# A nanobody against Fusobacterium GroES

## The starting design and how it sits

We begin with a nanobody modelled against the co-chaperonin GroES from Fusobacterium.

Target: MSIRPIGNRVLIKTPKAEEKTAGGIILTPSSLKSNPNIGEVIAVGNGEDVKILKTGDRIIHSEYAGTKVKDGNEEYTIIDFDSVLGIVE

Starting design: QLQLVESGGGLVQAGGSMRLSCAASGTVVLHTAGWHRQAPGKQRELVAKITDEFTLYDDSVKGRFTISRDNTKNTVYLQMNSLKVEDTAVYYCAAKLKSDTSRRYWGQGTQVTVSS

Predicted starting complex, target first:
């Protein structure tokens, strides 16, 4: 599925906490803690505000922001730019 | 309704600095505020945005421009350092109220001209 946001909206994917080492060792629960308010920008709309964002940016967004969309095993969220609080770098 | 009045624009030599101010009328509580700019023949673009907790900058101004606000004066500022000729534009202040985030208010704009 290909999703393109409209206007000043941003499509993000929330990073999963799961990471595996080369040996397949699962990290401890504290190291698996996800940061649910951080998302990776997958696509941006055509509004003037969202042009400040680029695909691949990691952003911090408001809690409970946006609408979730599932596509098979992938989960995306569409948020309004007003919900974007910062860029992680 | 909300009125936004920009000031501080003008002519500056490249490498110089300038501070823009945006005063909001009344006893309003801003949800978000930002500065946009429109160069001749180009579309208006967001330059910087400020919320209660965070600031955002376009890559072209990062490290040179600083957005800030003084809630006691209901005023938003844009400090512009190391100005370049390509920063020449009309700068607009924009804000949304916490009471109605569906509407964005704009100032009339202030011209910034950077000469070599």
């Amino acid at each position: 599925m290909s999703i393109r946001p409209i206007g000043n909206r941003v499509l993000i994917k929330t990073p999963k906490a799961e990471e595996k080492t080369a040996g397949g060792i699962i990290l401890t629960p504290s190291s698996l803690k996800s940061n649910p308010n951080i998302g990776e920008v997958i696509a941006v709309g055509n509004g003037e505000d969202v042009k400040i964002l680029k695909t691949g940016d990691r952003i911090i967004h408001s809690e409970y922001a946006g609408t979730k969309v599932k596509d098979g095993n992938e989960e995306y969220t569409i948020i309004d730019f007003d919900s974007v609080l910062g860029i992680v770098e | 309704q909300l009125q936004l009045v920009e000031s501080g624009g003008g002519l500056v030599q490249a490498g110089g600095s300038m501070r823009l101010s945006c005063a909001a009328s009344g006893t309003v509580v801003l949800h978000t505020a930002g500065w946009h700019r429109q160069a001749p023949g180009k579309q208006r673009e967001l330059v910087a945005k400020i919320t209660d907790e965070f600031t955002l900058y376009d890559d072209s101004v990062k490290g040179r421009f600083t957005i800030s606000r003084d809630n006691t004066k209901n005023t938003v500022y844009l400090q512009m350092n190391s100005l370049k000729v390509e920063d020449t534009a009309v700068y607009y202040c924009a804000a949304k109220l916490k009471s109605d985030t569906s509407r964005r208010y704009w100032g009339q704009g202030t011209q910034v001209t950077v000469s070599s």

Every structure and outcome here is a computer prediction, with nothing measured in a lab. Numbering runs sequentially along each chain, without an antibody scheme.

The binder's framework Leu46 and CDR2 residues Phe54 and Leu56 cover a hydrophobic patch that includes target Ile52, Phe81, Leu85 and Ile87. Binder Lys49 hydrogen-bonds to the target backbone at Phe81 and Val84. Salt bridges join binder Arg44, Asp59, Lys96 and Arg104 to target Glu48, Lys54, Asp82 and Asp49, respectively.

Each design mutates the best binder so far, the incumbent, and is compared with it.

## CDR1 and the neighbouring CDR2

We first evaluate histidine 31 to tyrosine, and the predicted effect on binding is neutral. The histidine has no steady partner, and the tyrosine only grazes target Ser62 and Asp82. The starting design stays.

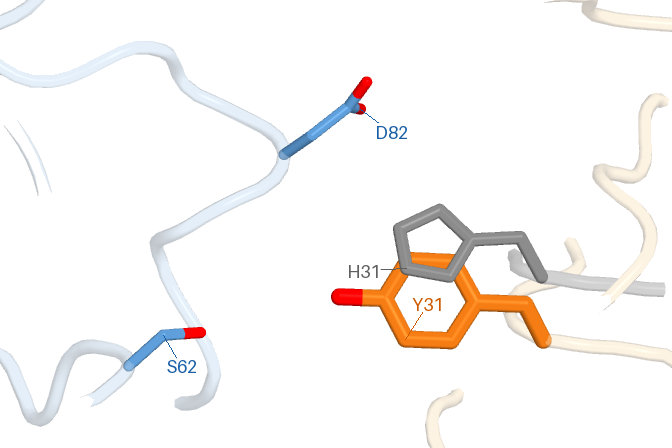
Histidine 31 to tyrosine, with the old side chain gray, the new one orange, and target Ser62 and Asp82 blue. Here and below, any dashes link polar atoms that lie close in one sampled model; the text counts only contacts that most of the models share.

Next comes threonine 32 to serine. The computed outcome is no change. Neither side chain engages the target steadily, and although binder Lys49 loses its hydrogen bond to target Phe81, there is no clear cost.

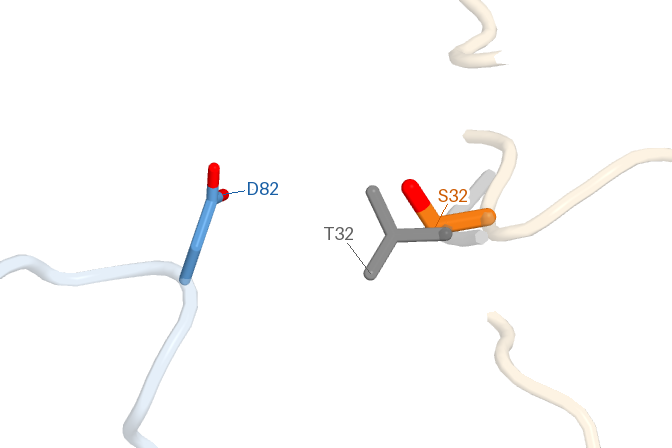
Threonine 32 to serine, beside target Asp82.

The model suggests that threonine 51 to serine, leucine 56 to glutamine and tyrosine 57 to alanine together leave affinity far lower. No reliable pose emerges. The threonine and tyrosine only brush the target, whereas the leucine rests on target Phe81, Gly86 and Ile87. Making that position polar is a plausible cause, though it is not isolated.

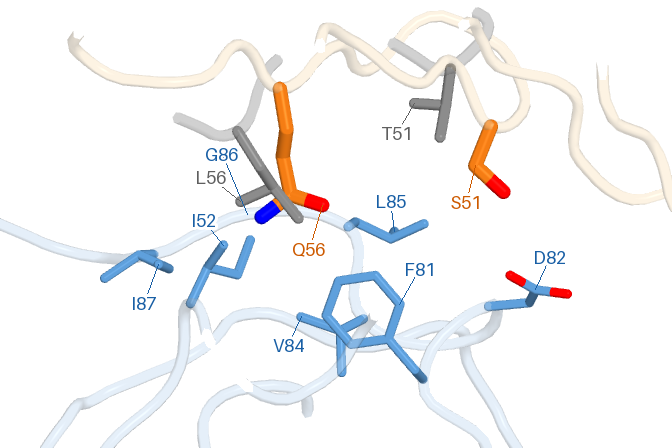
Leucine 56 to glutamine and threonine 51 to serine, near target Phe81, Leu85 and Ile87.

For threonine 32 to valine, the predicted binding outcome against the incumbent is a gain. A methyl replaces the hydroxyl, and the side chain now lightly touches target Asp82. So faint a contact hardly explains the result, but Val32 is carried forward.

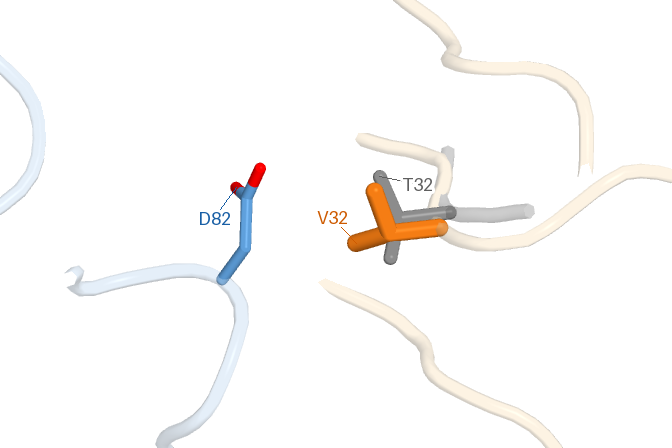
Threonine 32 to valine, beside target Asp82.

## The hydrophobic patch and its charged border

With arginine 104 to serine, the modelled association seems to deteriorate sharply. This CDR3 arginine forms a salt bridge with target Asp49. Serine lacks both its charge and its reach, which may be why the binder can no longer be placed with confidence.

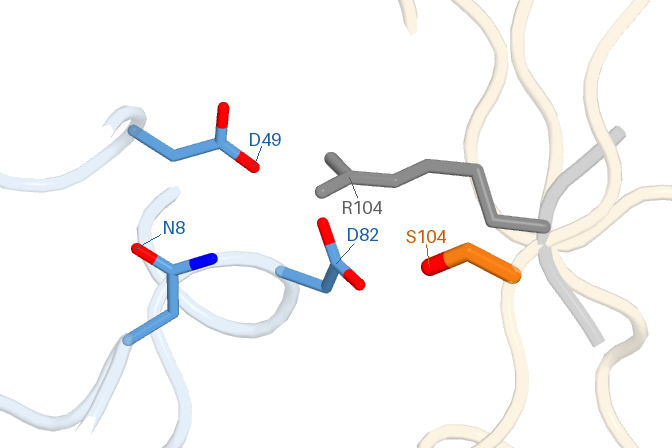
Arginine 104 to serine, with target Asn8, Asp49 and Asp82.

We evaluate leucine 56 to lysine, and the computed call is strongly unfavorable. The leucine lies against target Phe81, Gly86 and Ile87, while the variant finds no convincing pose. Burying a charge on that nonpolar surface is probably costly.

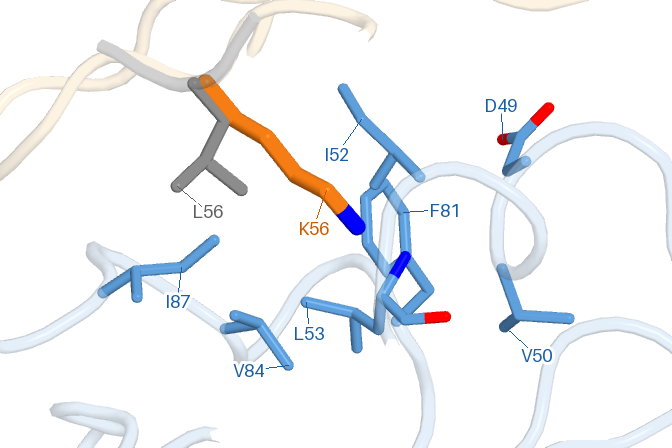
Leucine 56 to lysine, laid onto the earlier design's pose, near target Ile52, Phe81 and Ile87.

Now we change phenylalanine 54 to lysine, threonine 55 to valine and tyrosine 57 to histidine. The predicted outcome is a steep decline, with the pose uncertain. In the incumbent, the phenylalanine sits on target Leu85 and the other two make only glancing contacts. Losing the ring may matter most, but we cannot separate the mutations.

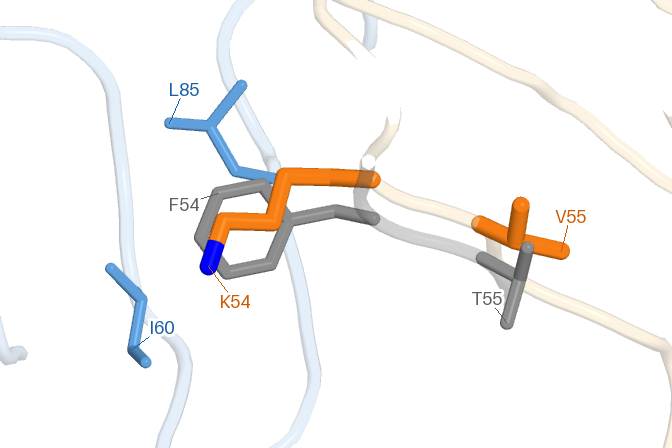
Phenylalanine 54 to lysine and threonine 55 to valine, with target Ile60 and Leu85.

The model suggests that valine 32 to asparagine, lysine 49 to isoleucine and threonine 55 to tyrosine leave affinity lower than before. Isoleucine cannot supply the lysine's hydrogen bonds to target Phe81 and Val84, one possible cause. Position 32 still grazes target Asp82, and position 55 loses its light touch on target Leu85. Elsewhere, binder Thr51 and Phe54 gain contacts while Asp58 and Lys96 lose packing, so the blame is hard to assign.

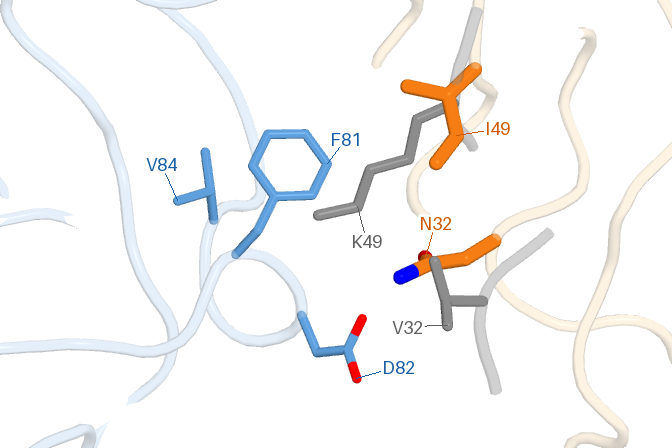
Lysine 49 to isoleucine and valine 32 to asparagine, with target Phe81, Asp82 and Val84.

Against the incumbent, threonine 51 to valine gives a predicted gain in binding. The threonine merely skims target Asp82 and Leu85, whereas valine settles against Leu85. A nonpolar side chain of the same shape probably suits that leucine better. Val51 joins the incumbent.

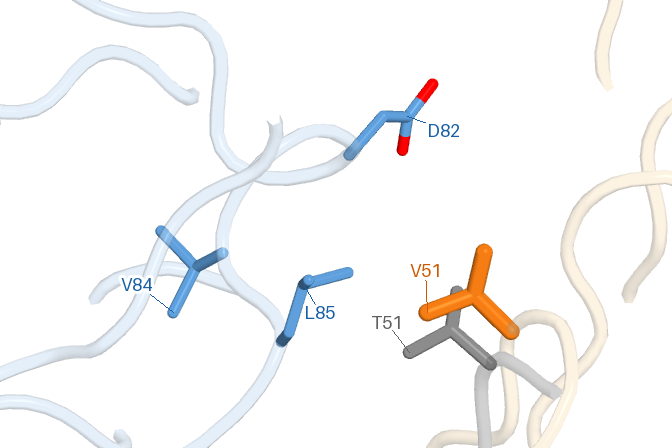
Threonine 51 to valine, with target Asp82, Val84 and Leu85.

## Around target Phe81 and Asp82

With lysine 96 to histidine, the modelled association seems to weaken. Histidine still lies against target Asp82, but a hydrogen bond replaces the salt bridge. Being mostly uncharged, it is presumably a poorer partner for a carboxylate.

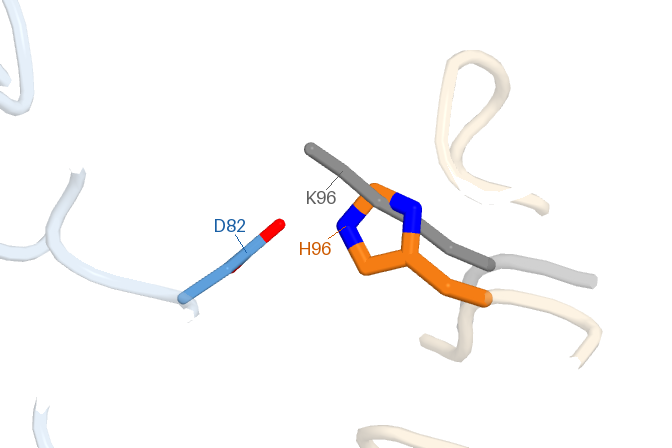
Lysine 96 to histidine, beside target Asp82.

We evaluate threonine 55 to tyrosine, leucine 56 to phenylalanine and threonine 101 to asparagine together, and the prediction is strongly unfavorable. No dependable pose remains. The threonines only brush the target, while the leucine now nestles among target Ile52, Phe81, Gly86 and Ile87. A rigid ring may fit poorly there, though the other mutations could contribute.

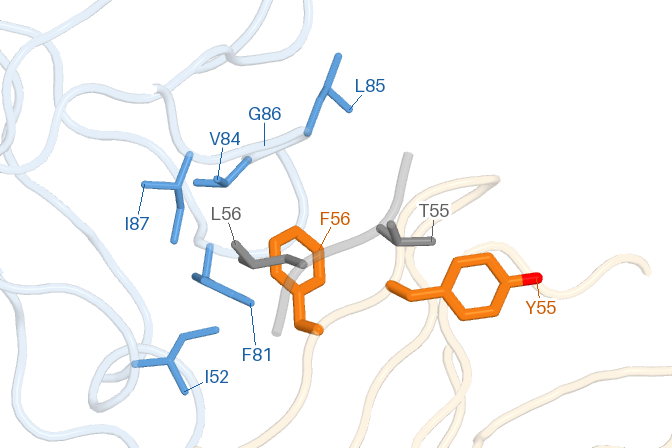
Leucine 56 to phenylalanine and threonine 55 to tyrosine, near target Ile52, Phe81, Leu85 and Ile87.

The next design changes histidine 31 to tyrosine, glutamate 53 to glycine and threonine 101 to arginine. The computed outcome is an improvement, and all three are carried forward. Tyr31 rests against target Asp82, where histidine had no steady contact. Position 53 has no steady partner before or after, and position 101 loses a faint touch on Asp82. Tyrosine alone was neutral in the starting design, so we cannot simply credit it. The added net positive charge might also suit this acidic site.

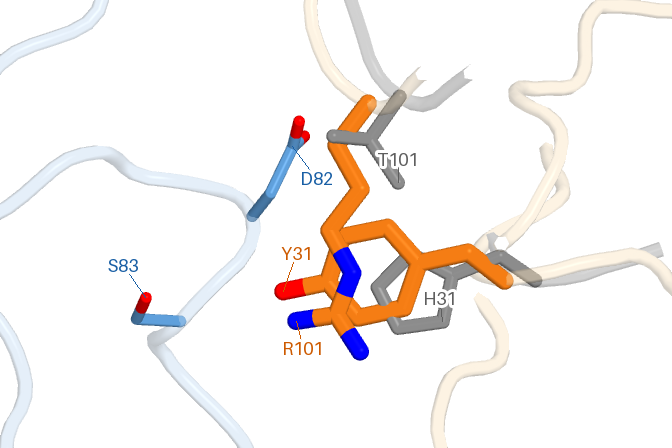
Histidine 31 to tyrosine and threonine 101 to arginine, with target Asp82 and Ser83.

## The CDR2 face and its neighbours

The model suggests that tyrosine 57 to methionine leaves affinity where it was. Both residues only graze target Ile52, and binder Leu56 loses its contact with target Gly86 at no evident cost. The incumbent keeps its tyrosine.

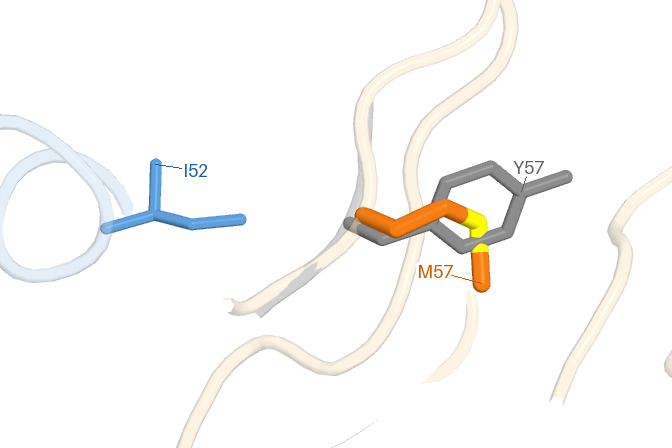
Tyrosine 57 to methionine, beside target Ile52.

For tyrosine 31 to glutamate, phenylalanine 54 to leucine and aspartate 58 to glycine, the predicted outcome against the incumbent is a large loss. The old side chains lean on target Asp82, Leu85 and Ile52, respectively, and the variant has no trustworthy pose. Lost packing and repulsion between the glutamate and Asp82 could both contribute.

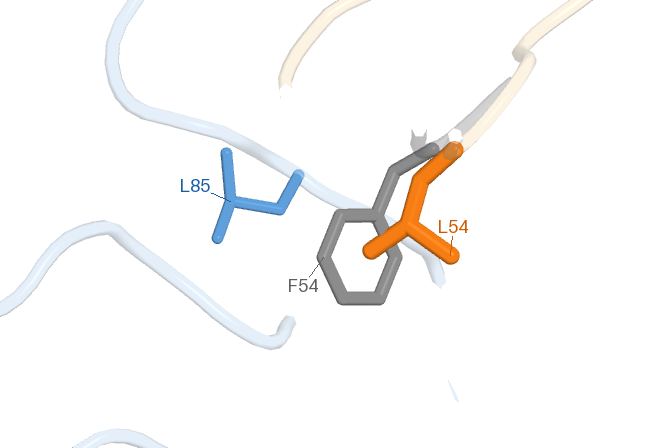
Phenylalanine 54 to leucine, beside target Leu85.

With aspartate 52 to lysine, leucine 56 to phenylalanine and arginine 104 to isoleucine, the computed association seems to deteriorate badly, and the pose is unresolved. The aspartate has no steady contact to lose. The likelier causes are disturbing the leucine's hydrophobic seat and removing the salt bridge to target Asp49.

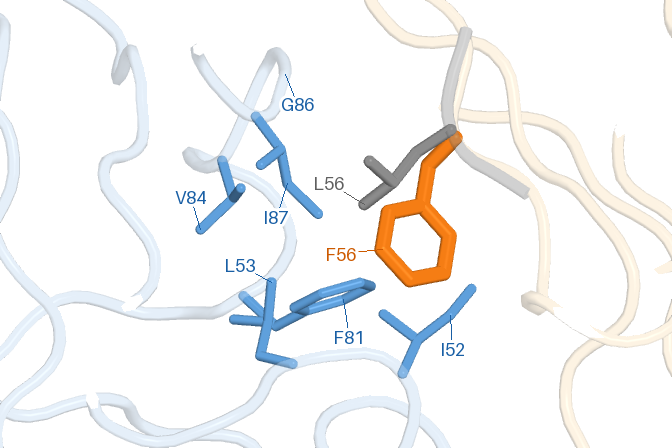
Leucine 56 to phenylalanine, laid onto the earlier design's pose, near target Ile52, Phe81 and Ile87.

We evaluate leucine 56 to tyrosine alone, and the computed call is strongly unfavorable. Without the leucine against target Ile52, Phe81, Gly86 and Ile87, no credible pose appears. Taken with the glutamine, lysine and phenylalanine designs, this suggests that both leucine's shape and its nonpolar character matter.

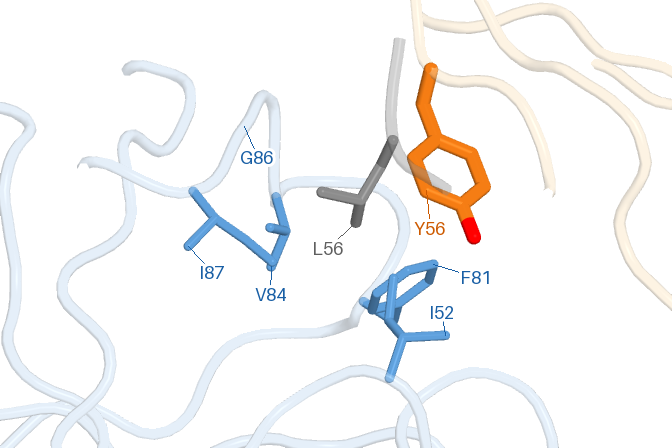
Leucine 56 to tyrosine, near target Ile52, Phe81, Gly86 and Ile87.

## Charged side chains around the patch

Here we change lysine 96 to isoleucine. The predicted outcome is a steep decline. Isoleucine stays against target Asp82 but forms no salt bridge, and binder Tyr31 loses its packing there. Binder Arg104 picks up a bridge to Asp82, apparently without compensating. Histidine's milder loss fits a preference for charge first and hydrogen bonding second.

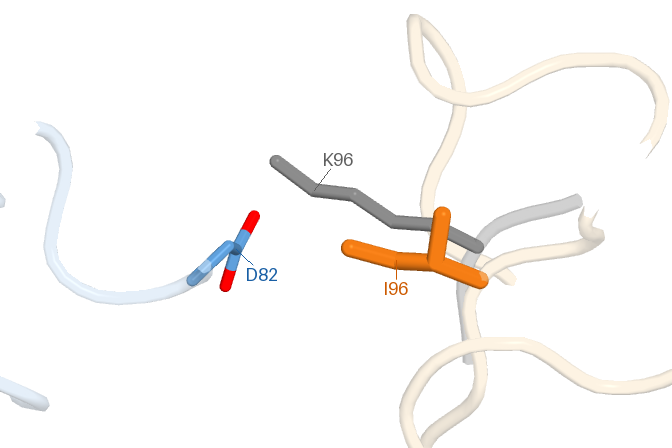
Lysine 96 to isoleucine, beside target Asp82.

The model suggests that aspartate 52 to glutamate leaves affinity about the same. Where aspartate has no steady partner, the longer glutamate hydrogen-bonds to target Ser62 and lies against Leu85. The contacts do not explain why this brings no benefit, and the incumbent stays.

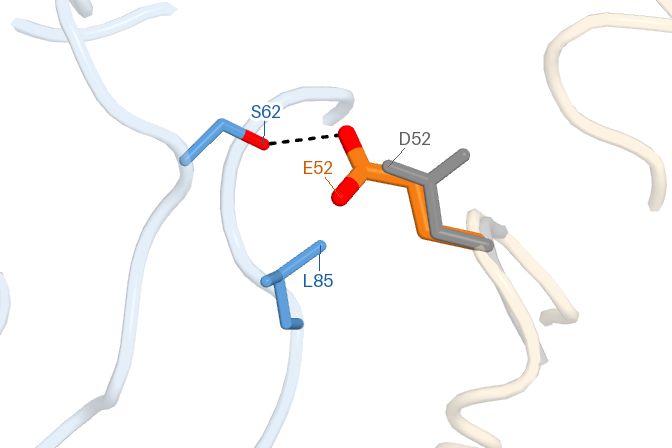
Aspartate 52 to glutamate, with target Ser62 and Leu85.

Compared with the incumbent, lysine 49 to phenylalanine gives a large predicted loss in binding. The ring keeps contact with target Phe81 and Asp82 but cannot hydrogen-bond to the backbone of Phe81 and Val84. Like the earlier isoleucine at this position, it suggests that packing cannot replace the lysine's amino group.

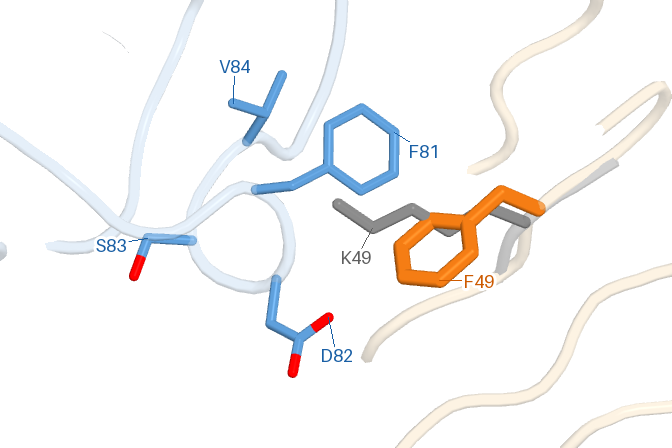
Lysine 49 to phenylalanine, with target Phe81, Asp82, Ser83 and Val84.

## The whole interface

The best design overall carries histidine 31 to tyrosine, threonine 32 to valine, threonine 51 to valine, glutamate 53 to glycine and threonine 101 to arginine. It is predicted to bind far better than the start, although confidence in its modelled interface is only moderate.

Final design: QLQLVESGGGLVQAGGSMRLSCAASGTVVLYVAGWHRQAPGKQRELVAKIVDGFTLYDDSVKGRFTISRDNTKNTVYLQMNSLKVEDTAVYYCAAKLKSDRSRRYWGQGTQVTVSS

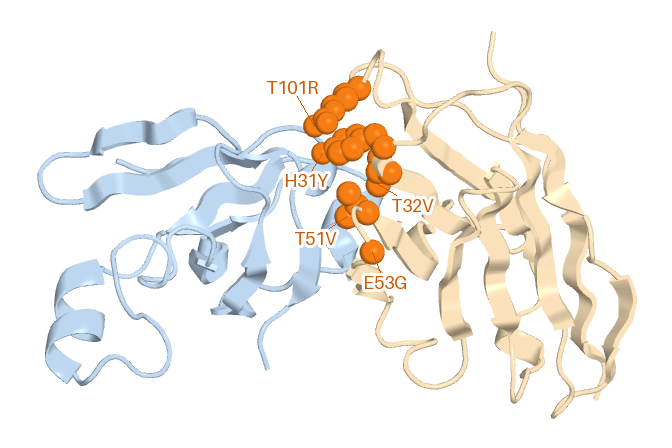
The final complex, with the target pale blue, the binder pale orange, and side chains that differ from the start as orange spheres.

So what does this target want? On its hydrophobic patch, the predictions favor nonpolar side chains that fit closely: binder Leu56 against target Ile52, Phe81, Gly86 and Ile87, and binder Val51 and Phe54 against target Leu85. Around the patch, they favor long, positive side chains: binder Lys49 for the target backbone, Lys96 for target Asp82 and Arg104 for target Asp49.

They also favor binder Val32, while the support for Tyr31 and Phe54 comes only from combined mutations. The framework contacts, including a salt bridge from binder Lys62 to target Glu89 in the final design, remain untested by mutation.

The predictions argue against polar, charged or aromatic replacements for binder Leu56, and against removing the positive charge at binder positions 49, 96 or 104.